# Nanobody substitutions against an ArsR family regulator

The target is an ArsR family transcriptional regulator from Alphaproteobacteria.

Target sequence: MQSDVFKALAHPDRRRILALLKQGPKSSGEIAQHFPSAWPTMTRHLAVLKDADLVVAERDGASILYRANASVVEDAAAALLALLRAGAGDEPGGGPTDNPSDREAAE

Starting nanobody, numbered sequentially along the chain: QLQLVESGGGLVQAGGSLRLSCTASGSVWLMGWFRQGPGKEREFVAYISWSGGRTYYADSVKGRFTISRDNAKNTLYLQMNSLKSEDTAVYYCAAISAEYAPFEPVWGKGTRVTVSS

Predicted complex (target, then binder):
Amino acid sequence: MQSDVFKALAHPDRRRILALLKQGPKSSGEIAQHFPSAWPTMTRHLAVLKDADLVVAERDGASILYRANASVVEDAAAALLALLRAGAGDEPGGGPTDNPSDREAAE
Amino acid sequence: QLQLVESGGGLVQAGGSLRLSCTASGSVWLMGWFRQGPGKEREFVAYISWSGGRTYYADSVKGRFTISRDNAKNTLYLQMNSLKSEDTAVYYCAAISAEYAPFEPVWGKGTRVTVSS
Repeated sequence: MQSDVFKALAHPDRRRILALLKQGPKSSGEIAQHFPSAWPTMTRHLAVLKDADLVVAERDGASILYRANASVVEDAAAALLALLRAGAGDEPGGGPTDNPSDREAAE
Repeated sequence: QLQLVESGGGLVQAGGSLRLSCTASGSVWLMGWFRQGPGKEREFVAYISWSGGRTYYADSVKGRFTISRDNAKNTLYLQMNSLKSEDTAVYYCAAISAEYAPFEPVWGKGTRVTVSS
């Protein structure tokens, strides 16, 4: 779940798609205008983002619009900020893994 | 290049108040404050989401500090009330970028707060 989100965010184009969708909902064609990528590549990026719940696709009449799922995106951003709390190069406290738990997430 | 510029630090007596500001040069998903006191590790103070609906505070500042933002000015605020000598630190603005290098963390240069008895 959290791992799927960070894997989806690993590609710089997918991060740029989310940044674009922060401005508001857009169709896949509107998104594609901002990238040099071929159409099949854009469709794949949107599918990866949708599968990770980072975007939501909704039918608006005859069109399909994508928007950023703000809660999922903001949770990912909060997790990144939490890694910075102890300073550069700091080791996680009681967890040797990269999975924050509900007990750990009380911060 | 996302840039964060803090201001509002200074010298204040215990029990007093200060308001810190941080202006971002571009879009962010989340902004927050950290601080580093003399001889201490940098510690979290507070964050606020891009939407403004999600806030979180360190236990040591709850009830005394309030984080807020002005979307039109792309500016983060930290209202610090009932200041104690333990609040003496360099305060750093931090953000998770939504522009230039999306999802990369960015730090400001810091603003010094000194609380005297």

All structures and binding outcomes described here are computed predictions, not measurements.

## R54T/I96T

The starting nanobody is the first template, the design on which substitutions are made. Its Arg54 forms a salt bridge with target Asp75, and its Ile96 rests against target Ala77. Replacing both with threonine is predicted to be very harmful. No reliable binding arrangement emerges. Lost charge pairing and reduced nonpolar contact could each contribute.

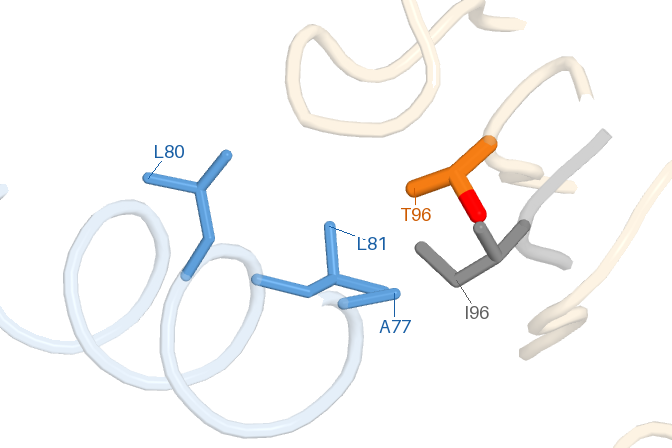
Binder I96T near target Ala77, Leu80 and Leu81, with the old side chain gray, the new one orange and target residues blue. In every panel, a dashed line is a polar contact in that particular model; the text goes by what most predictions agree on, which may be fewer bonds.

## I96L/P105L

Leucine replaces binder Ile96, which touches target Ala77, and binder Pro105, which touches target Leu84. The variant comes out far behind in the prediction, and its placement is uncertain. Both sites remain hydrophobic, so altered branching or the loss of proline's backbone restraint may be responsible.

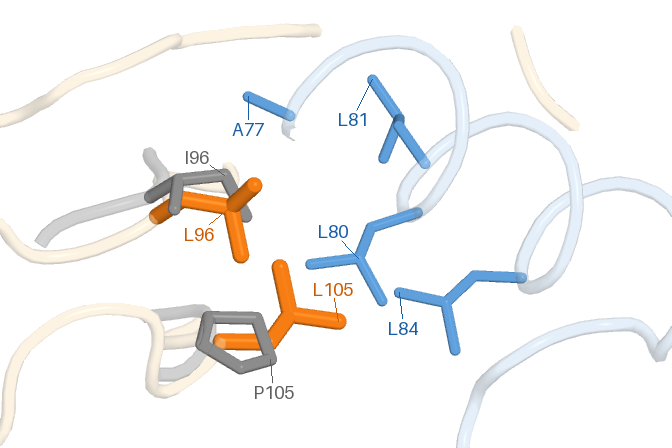
Binder I96L/P105L beside target Ala77, Leu80, Leu81 and Leu84.

## P102L/F103Y

Binder Pro102 meets target Arg15 and Ala19, with a backbone hydrogen bond to the arginine. Its neighbor Phe103 sits among target Leu9, Arg15, Leu18, Val73 and Leu80. Substituting leucine and tyrosine is predicted to diminish binding sharply. The new contacts cannot be assigned, but a loosened loop or a hydroxyl in largely nonpolar surroundings could be costly.

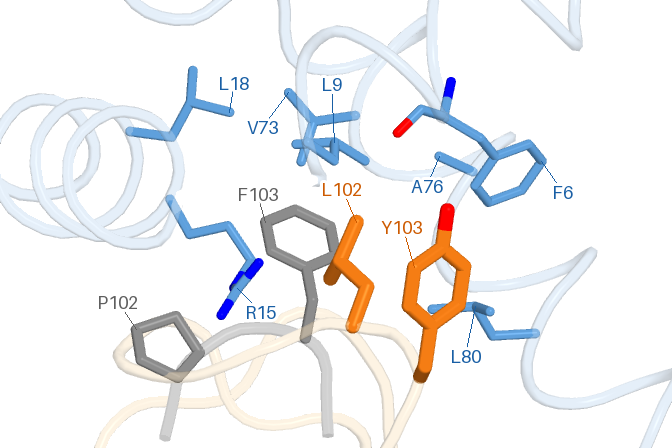
Binder P102L/F103Y, overlaid on the earlier pose, with target residues including Leu9, Arg15, Leu18, Val73 and Leu80.

## S51D

Binder Ser51, which makes a backbone hydrogen bond to target Glu74, becomes aspartate. This variant scores below the template. The new carboxylate lies close to that of Glu74, suggesting repulsion. The binder shifts: its Arg54 gains a salt bridge with Glu74, and its Ile96 and Pro102 reach target Leu81 and Arg16, but its Phe44 leaves target Arg85.

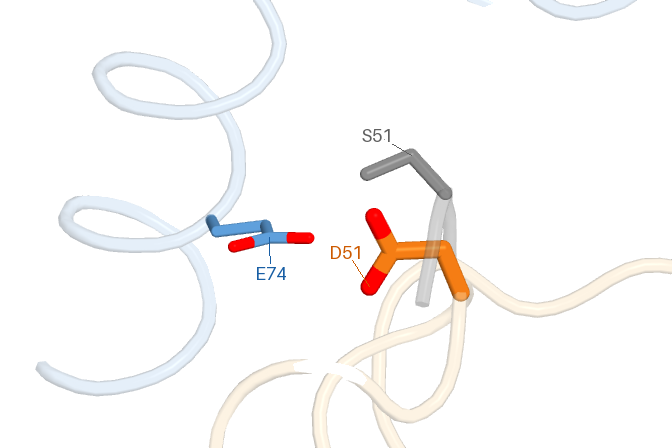
Binder S51D next to target Glu74.

## S51D/G52T

Aspartate again replaces binder Ser51 beside target Glu74, while threonine replaces binder Gly52, which has no lasting target contact. The pair is predicted to boost binding and becomes the template.

In a shifted pose, Asp51 keeps its backbone bond and remains near Glu74, but now forms a salt bridge with target Lys22. Thr52 lies against target Ala70, Ser71 and Glu74, hydrogen-bonding to the glutamate through both backbone and side chain. Binder Trp50 trades its Lys22 contact for a backbone bond to Glu74, and binder Ser27 loses its bond to Lys22. Since S51D alone is unfavorable, G52T makes the difference here, perhaps by anchoring the loop where the aspartate can reach a positive partner.

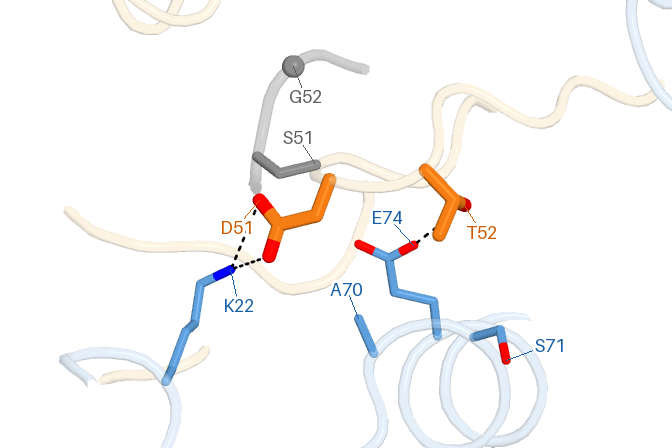
Binder S51D/G52T with target Lys22, Ala70, Ser71 and Glu74.

## W29L

Leucine takes the place of binder Trp29, which spans target Leu18, Lys22 and Val73. The result scores far below the template, without a dependable model of the complex. Leucine is hydrophobic but probably too small to cover the same surface as the indole ring.

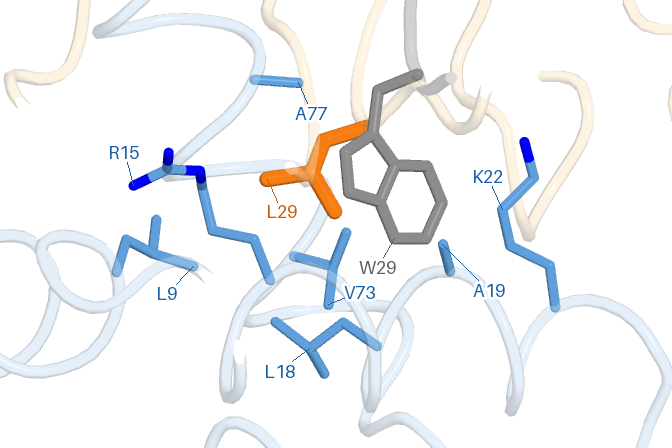
Binder W29L amid target residues including Leu18, Lys22 and Val73.

## F103L

In the current template, binder Phe103 contacts target Leu9, Arg15, Leu18, Val73, Ala77 and Leu80. Leucine here is predicted to be highly harmful. Although the resulting geometry is unresolved, this single substitution suggests that the pocket needs the size and flat shape of the phenyl ring.

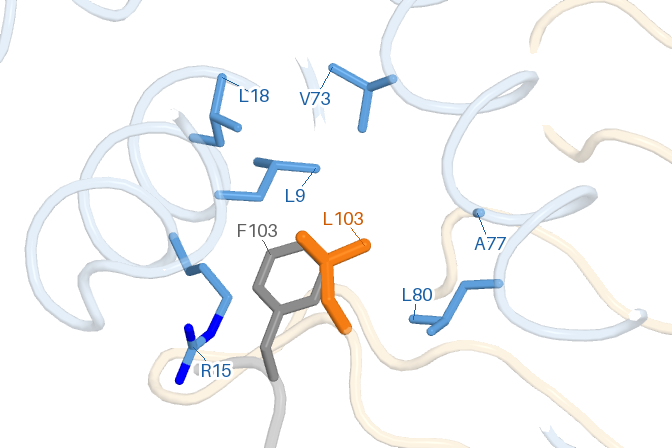
Binder F103L surrounded by target Leu9, Arg15, Leu18, Val73, Ala77 and Leu80.

## W29E

Binder Trp29, lying against target Leu18, Lys22 and Val73, now becomes glutamate. In the prediction this variant falls far behind, and it cannot be placed reliably. An acid could in principle pair with Lys22, but this result and W29L both point to a need for broad aromatic contact.

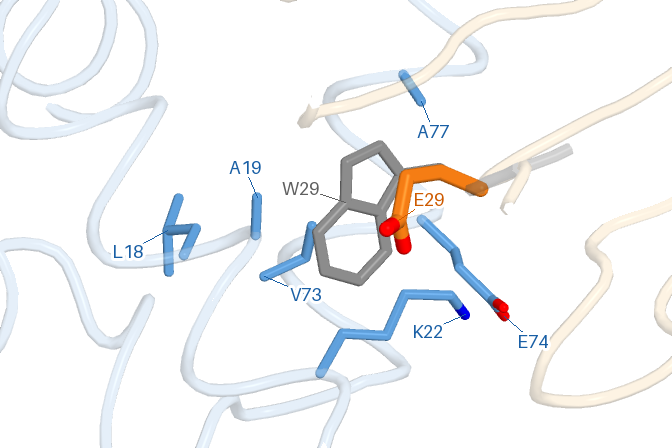
Binder W29E, overlaid on the earlier pose, near target Leu18, Lys22, Val73 and Glu74.

## R54T

Threonine replaces binder Arg54, the salt-bridge partner of target Asp75, this time alone. The substitution is predicted to diminish binding greatly, leaving no trustworthy pose. Threonine has neither arginine's reach nor its charge, so the lost bridge is the likely cause. R54T could therefore account for the earlier R54T/I96T result, leaving the effect of I96T unknown.

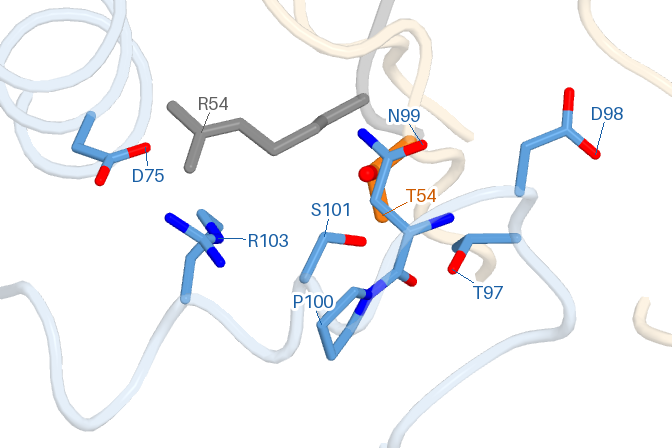
Binder R54T, overlaid on the earlier pose, with target Asp75, Thr97 through Ser101, and Arg103.

## Y100F/A101S

Binder Tyr100 loses a hydroxyl and binder Ala101 gains one; neither original residue touches the target consistently. The variant comes out ahead in the prediction, and both substitutions join the template. The pose shifts, yet Phe100 and Ser101 also lack persistent target partners. The contacts do not explain the gain, and neither substitution can be credited separately.

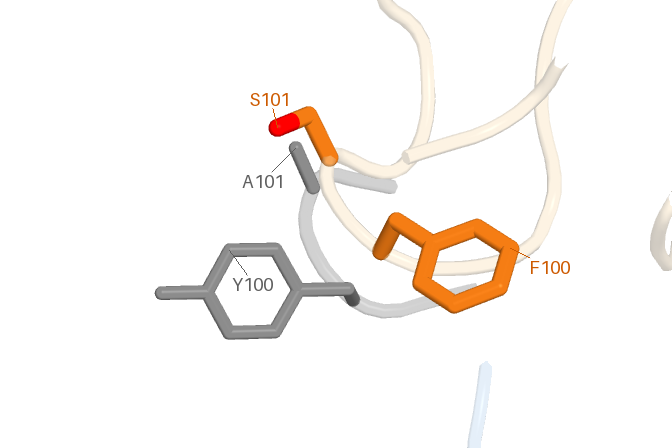
Binder Y100F/A101S, with no target residue near enough to be drawn.

## S49K/D51R

Two basic side chains enter the binder. Lysine replaces Ser49, which touches target Glu74, and arginine replaces Asp51, which pairs with target Lys22 and has a backbone bond to Glu74. The combination is predicted to be harmful.

Lys49 still touches Glu74 and forms a salt bridge with target Asp75, but binder Arg54 loses its own as the pose moves. Arg51 keeps the backbone bond and meets target Ala70, giving up the Lys22 pairing. The added positive charge appears to displace existing interactions more than it supplements them.

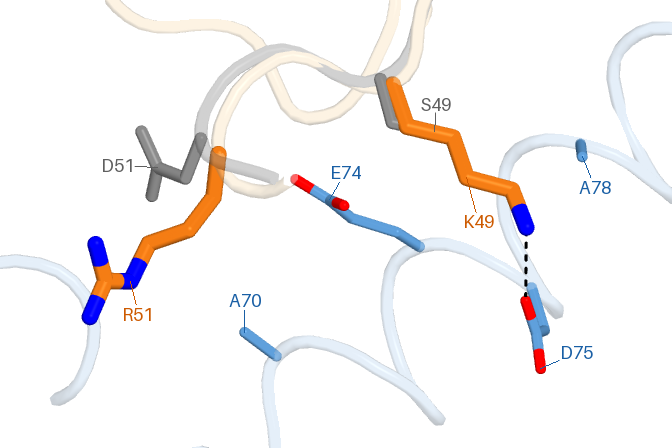
Binder S49K/D51R, with the old binder overlaid on the new pose, near target Ala70, Glu74, Asp75 and Ala78.

## L30V

Binder Leu30, which faces Ala77, Ala78 and Leu81 on a target helix, is shortened to valine. This substitution is predicted to be helpful and is carried forward. Val30 keeps the same partners, while a shift brings binder Trp29 and Phe103 against target Ala77 and binder Pro102 against target Arg16. The smaller side chain may let its neighbors settle closer to the target.

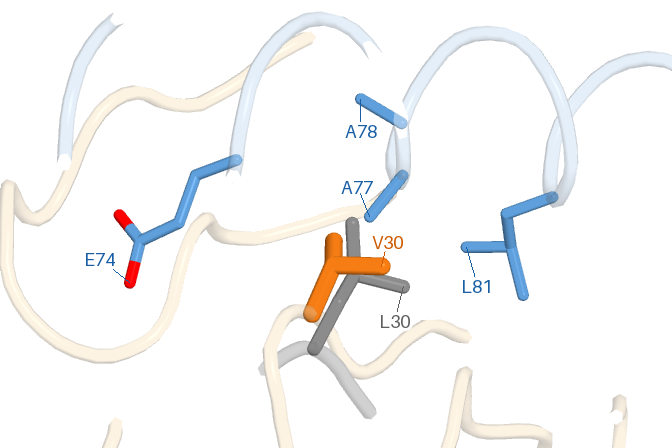
Binder L30V facing target Glu74, Ala77, Ala78 and Leu81.

## S49D/E104Y

Aspartate replaces binder Ser49, adjacent to target Glu74, and tyrosine replaces binder Glu104, which has no regular target partner. The variant scores far below the template. Asp49 sits near the negative charges of target Glu74 and Asp75, while Tyr104 remains unengaged. Binder Thr52 gains contact with target Ser71, and binder Phe34 parts from target Leu84. Repulsion is a plausible cause, though E104Y may also contribute.

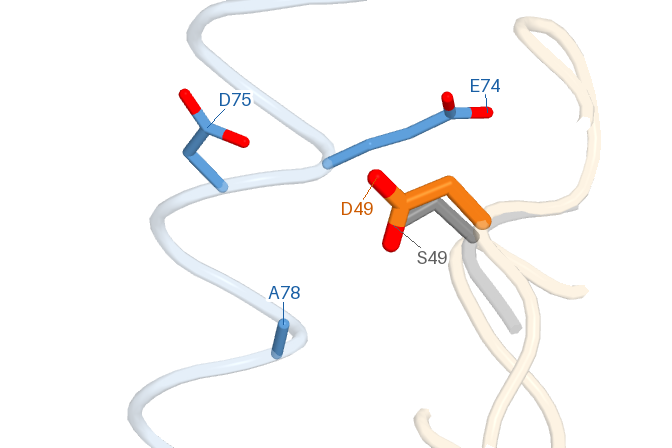
Binder S49D beside target Glu74, Asp75 and Ala78.

## D51F/I96L

Phenylalanine replaces binder Asp51, which engages target Lys22 and Glu74. Leucine replaces binder Ile96, now in contact with target Ala77, Leu80 and Leu81. Together they are predicted to diminish binding severely, and no well-defined complex results. Phenylalanine cannot form the salt bridge, and I96L recurs from another strongly disfavored pair, so either could be at fault.

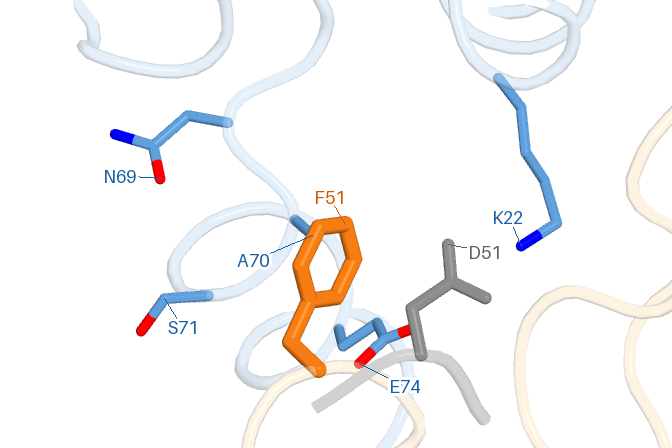
Binder D51F, overlaid on the earlier pose, near target Lys22, Ala70, Ser71 and Glu74.

## G32Y/D51S

Binder Gly32, which only grazes target Leu81, becomes tyrosine. Binder Asp51, the partner of target Lys22 and Glu74, reverts to serine. The prediction puts this variant far behind the template.

Tyr32 reaches target Ala78 and Leu81, while binder Val30 loses both and meets Glu74; binder Trp29 also leaves target Ala77. Binder Ser49 and Ser51 gain hydrogen bonds to Glu74, but the Lys22 salt bridge is gone. That loss, or crowding by the tyrosine, may outweigh the new bonds.

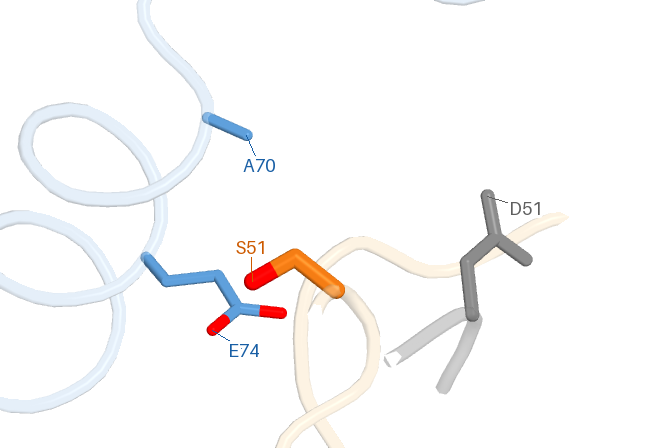
Binder D51S, with the old binder overlaid on the new pose, beside target Ala70 and Glu74.

## T52L/P105Q

Binder Thr52 touches target Ala70 and hydrogen-bonds to target Glu74, while binder Pro105 leans on target Leu84. Substituting leucine and glutamine is predicted to be harmless, but brings no clear gain, so the template stays.

Leu52 lacks the side-chain hydrogen bond but keeps the backbone one and contacts target Ala70, Ser71 and Glu74. Gln105 still meets Leu84. Binder Ser49 gains a hydrogen bond to Glu74, possibly compensating, and binder Phe103 slips off target Ala77. Neither the threonine hydroxyl nor the proline ring seems indispensable in this combination.

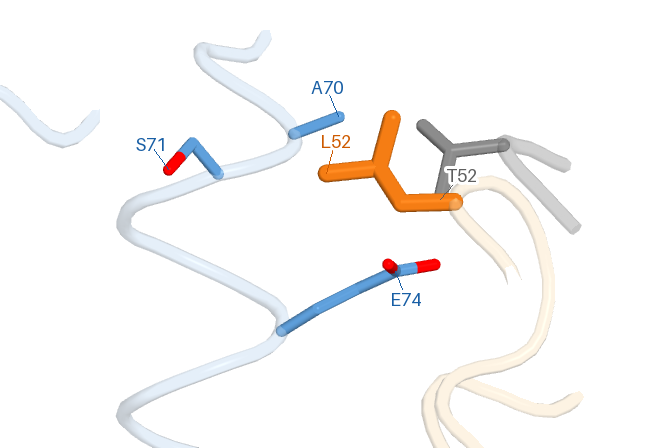
Binder T52L with target Ala70, Ser71 and Glu74.

## L30V/S51D/G52T/Y100F/A101S

The best design overall carries these substitutions. It scores far above the starting nanobody, and its interface is predicted with confidence.

Final sequence: QLQLVESGGGLVQAGGSLRLSCTASGSVWVMGWFRQGPGKEREFVAYISWDTGRTYYADSVKGRFTISRDNAKNTLYLQMNSLKSEDTAVYYCAAISAEFSPFEPVWGKGTRVTVSS

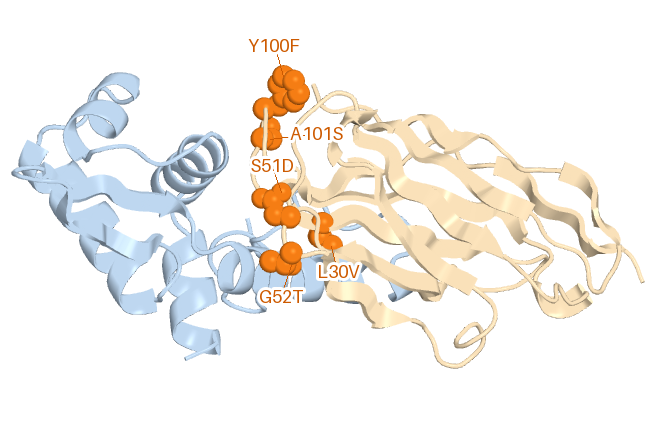
The final complex, with the target pale blue, the binder pale orange and the L30V/S51D/G52T/Y100F/A101S side chains as orange spheres.

## What the target wants from a binder

The predictions favor a closely fitted hydrophobic surface against the target's helices. Binder Trp29 and Phe103 supply aromatic rings around target Leu18 and Val73, and leucine is a poor replacement for either. Compact valine is preferred to leucine at binder position 30. Binder Phe34, Phe44, Tyr47, Ile96 and Trp107 cover the target face from Ala77 to Arg85, and binder Pro102 meets target Arg15, although their individual contributions are not isolated.

At the polar edge, the favored binder pairs Arg54 with target Asp75 and offers backbone hydrogen bonds from positions 50 to 52 to target Glu74. Binder Asp51 pairs with target Lys22 when accompanied by Thr52; leucine also appears acceptable at 52, whereas glycine leaves the aspartate unfavorable. Binder Phe100 and Ser101 are favored jointly, for reasons the contacts do not reveal.

The predictions argue against shrinking the aromatic anchors or removing the charge of binder Arg54. More tentatively, because the evidence comes from paired substitutions, they discourage either charge at binder position 49, bulk at 32, large residues at 51 and leucine at 96.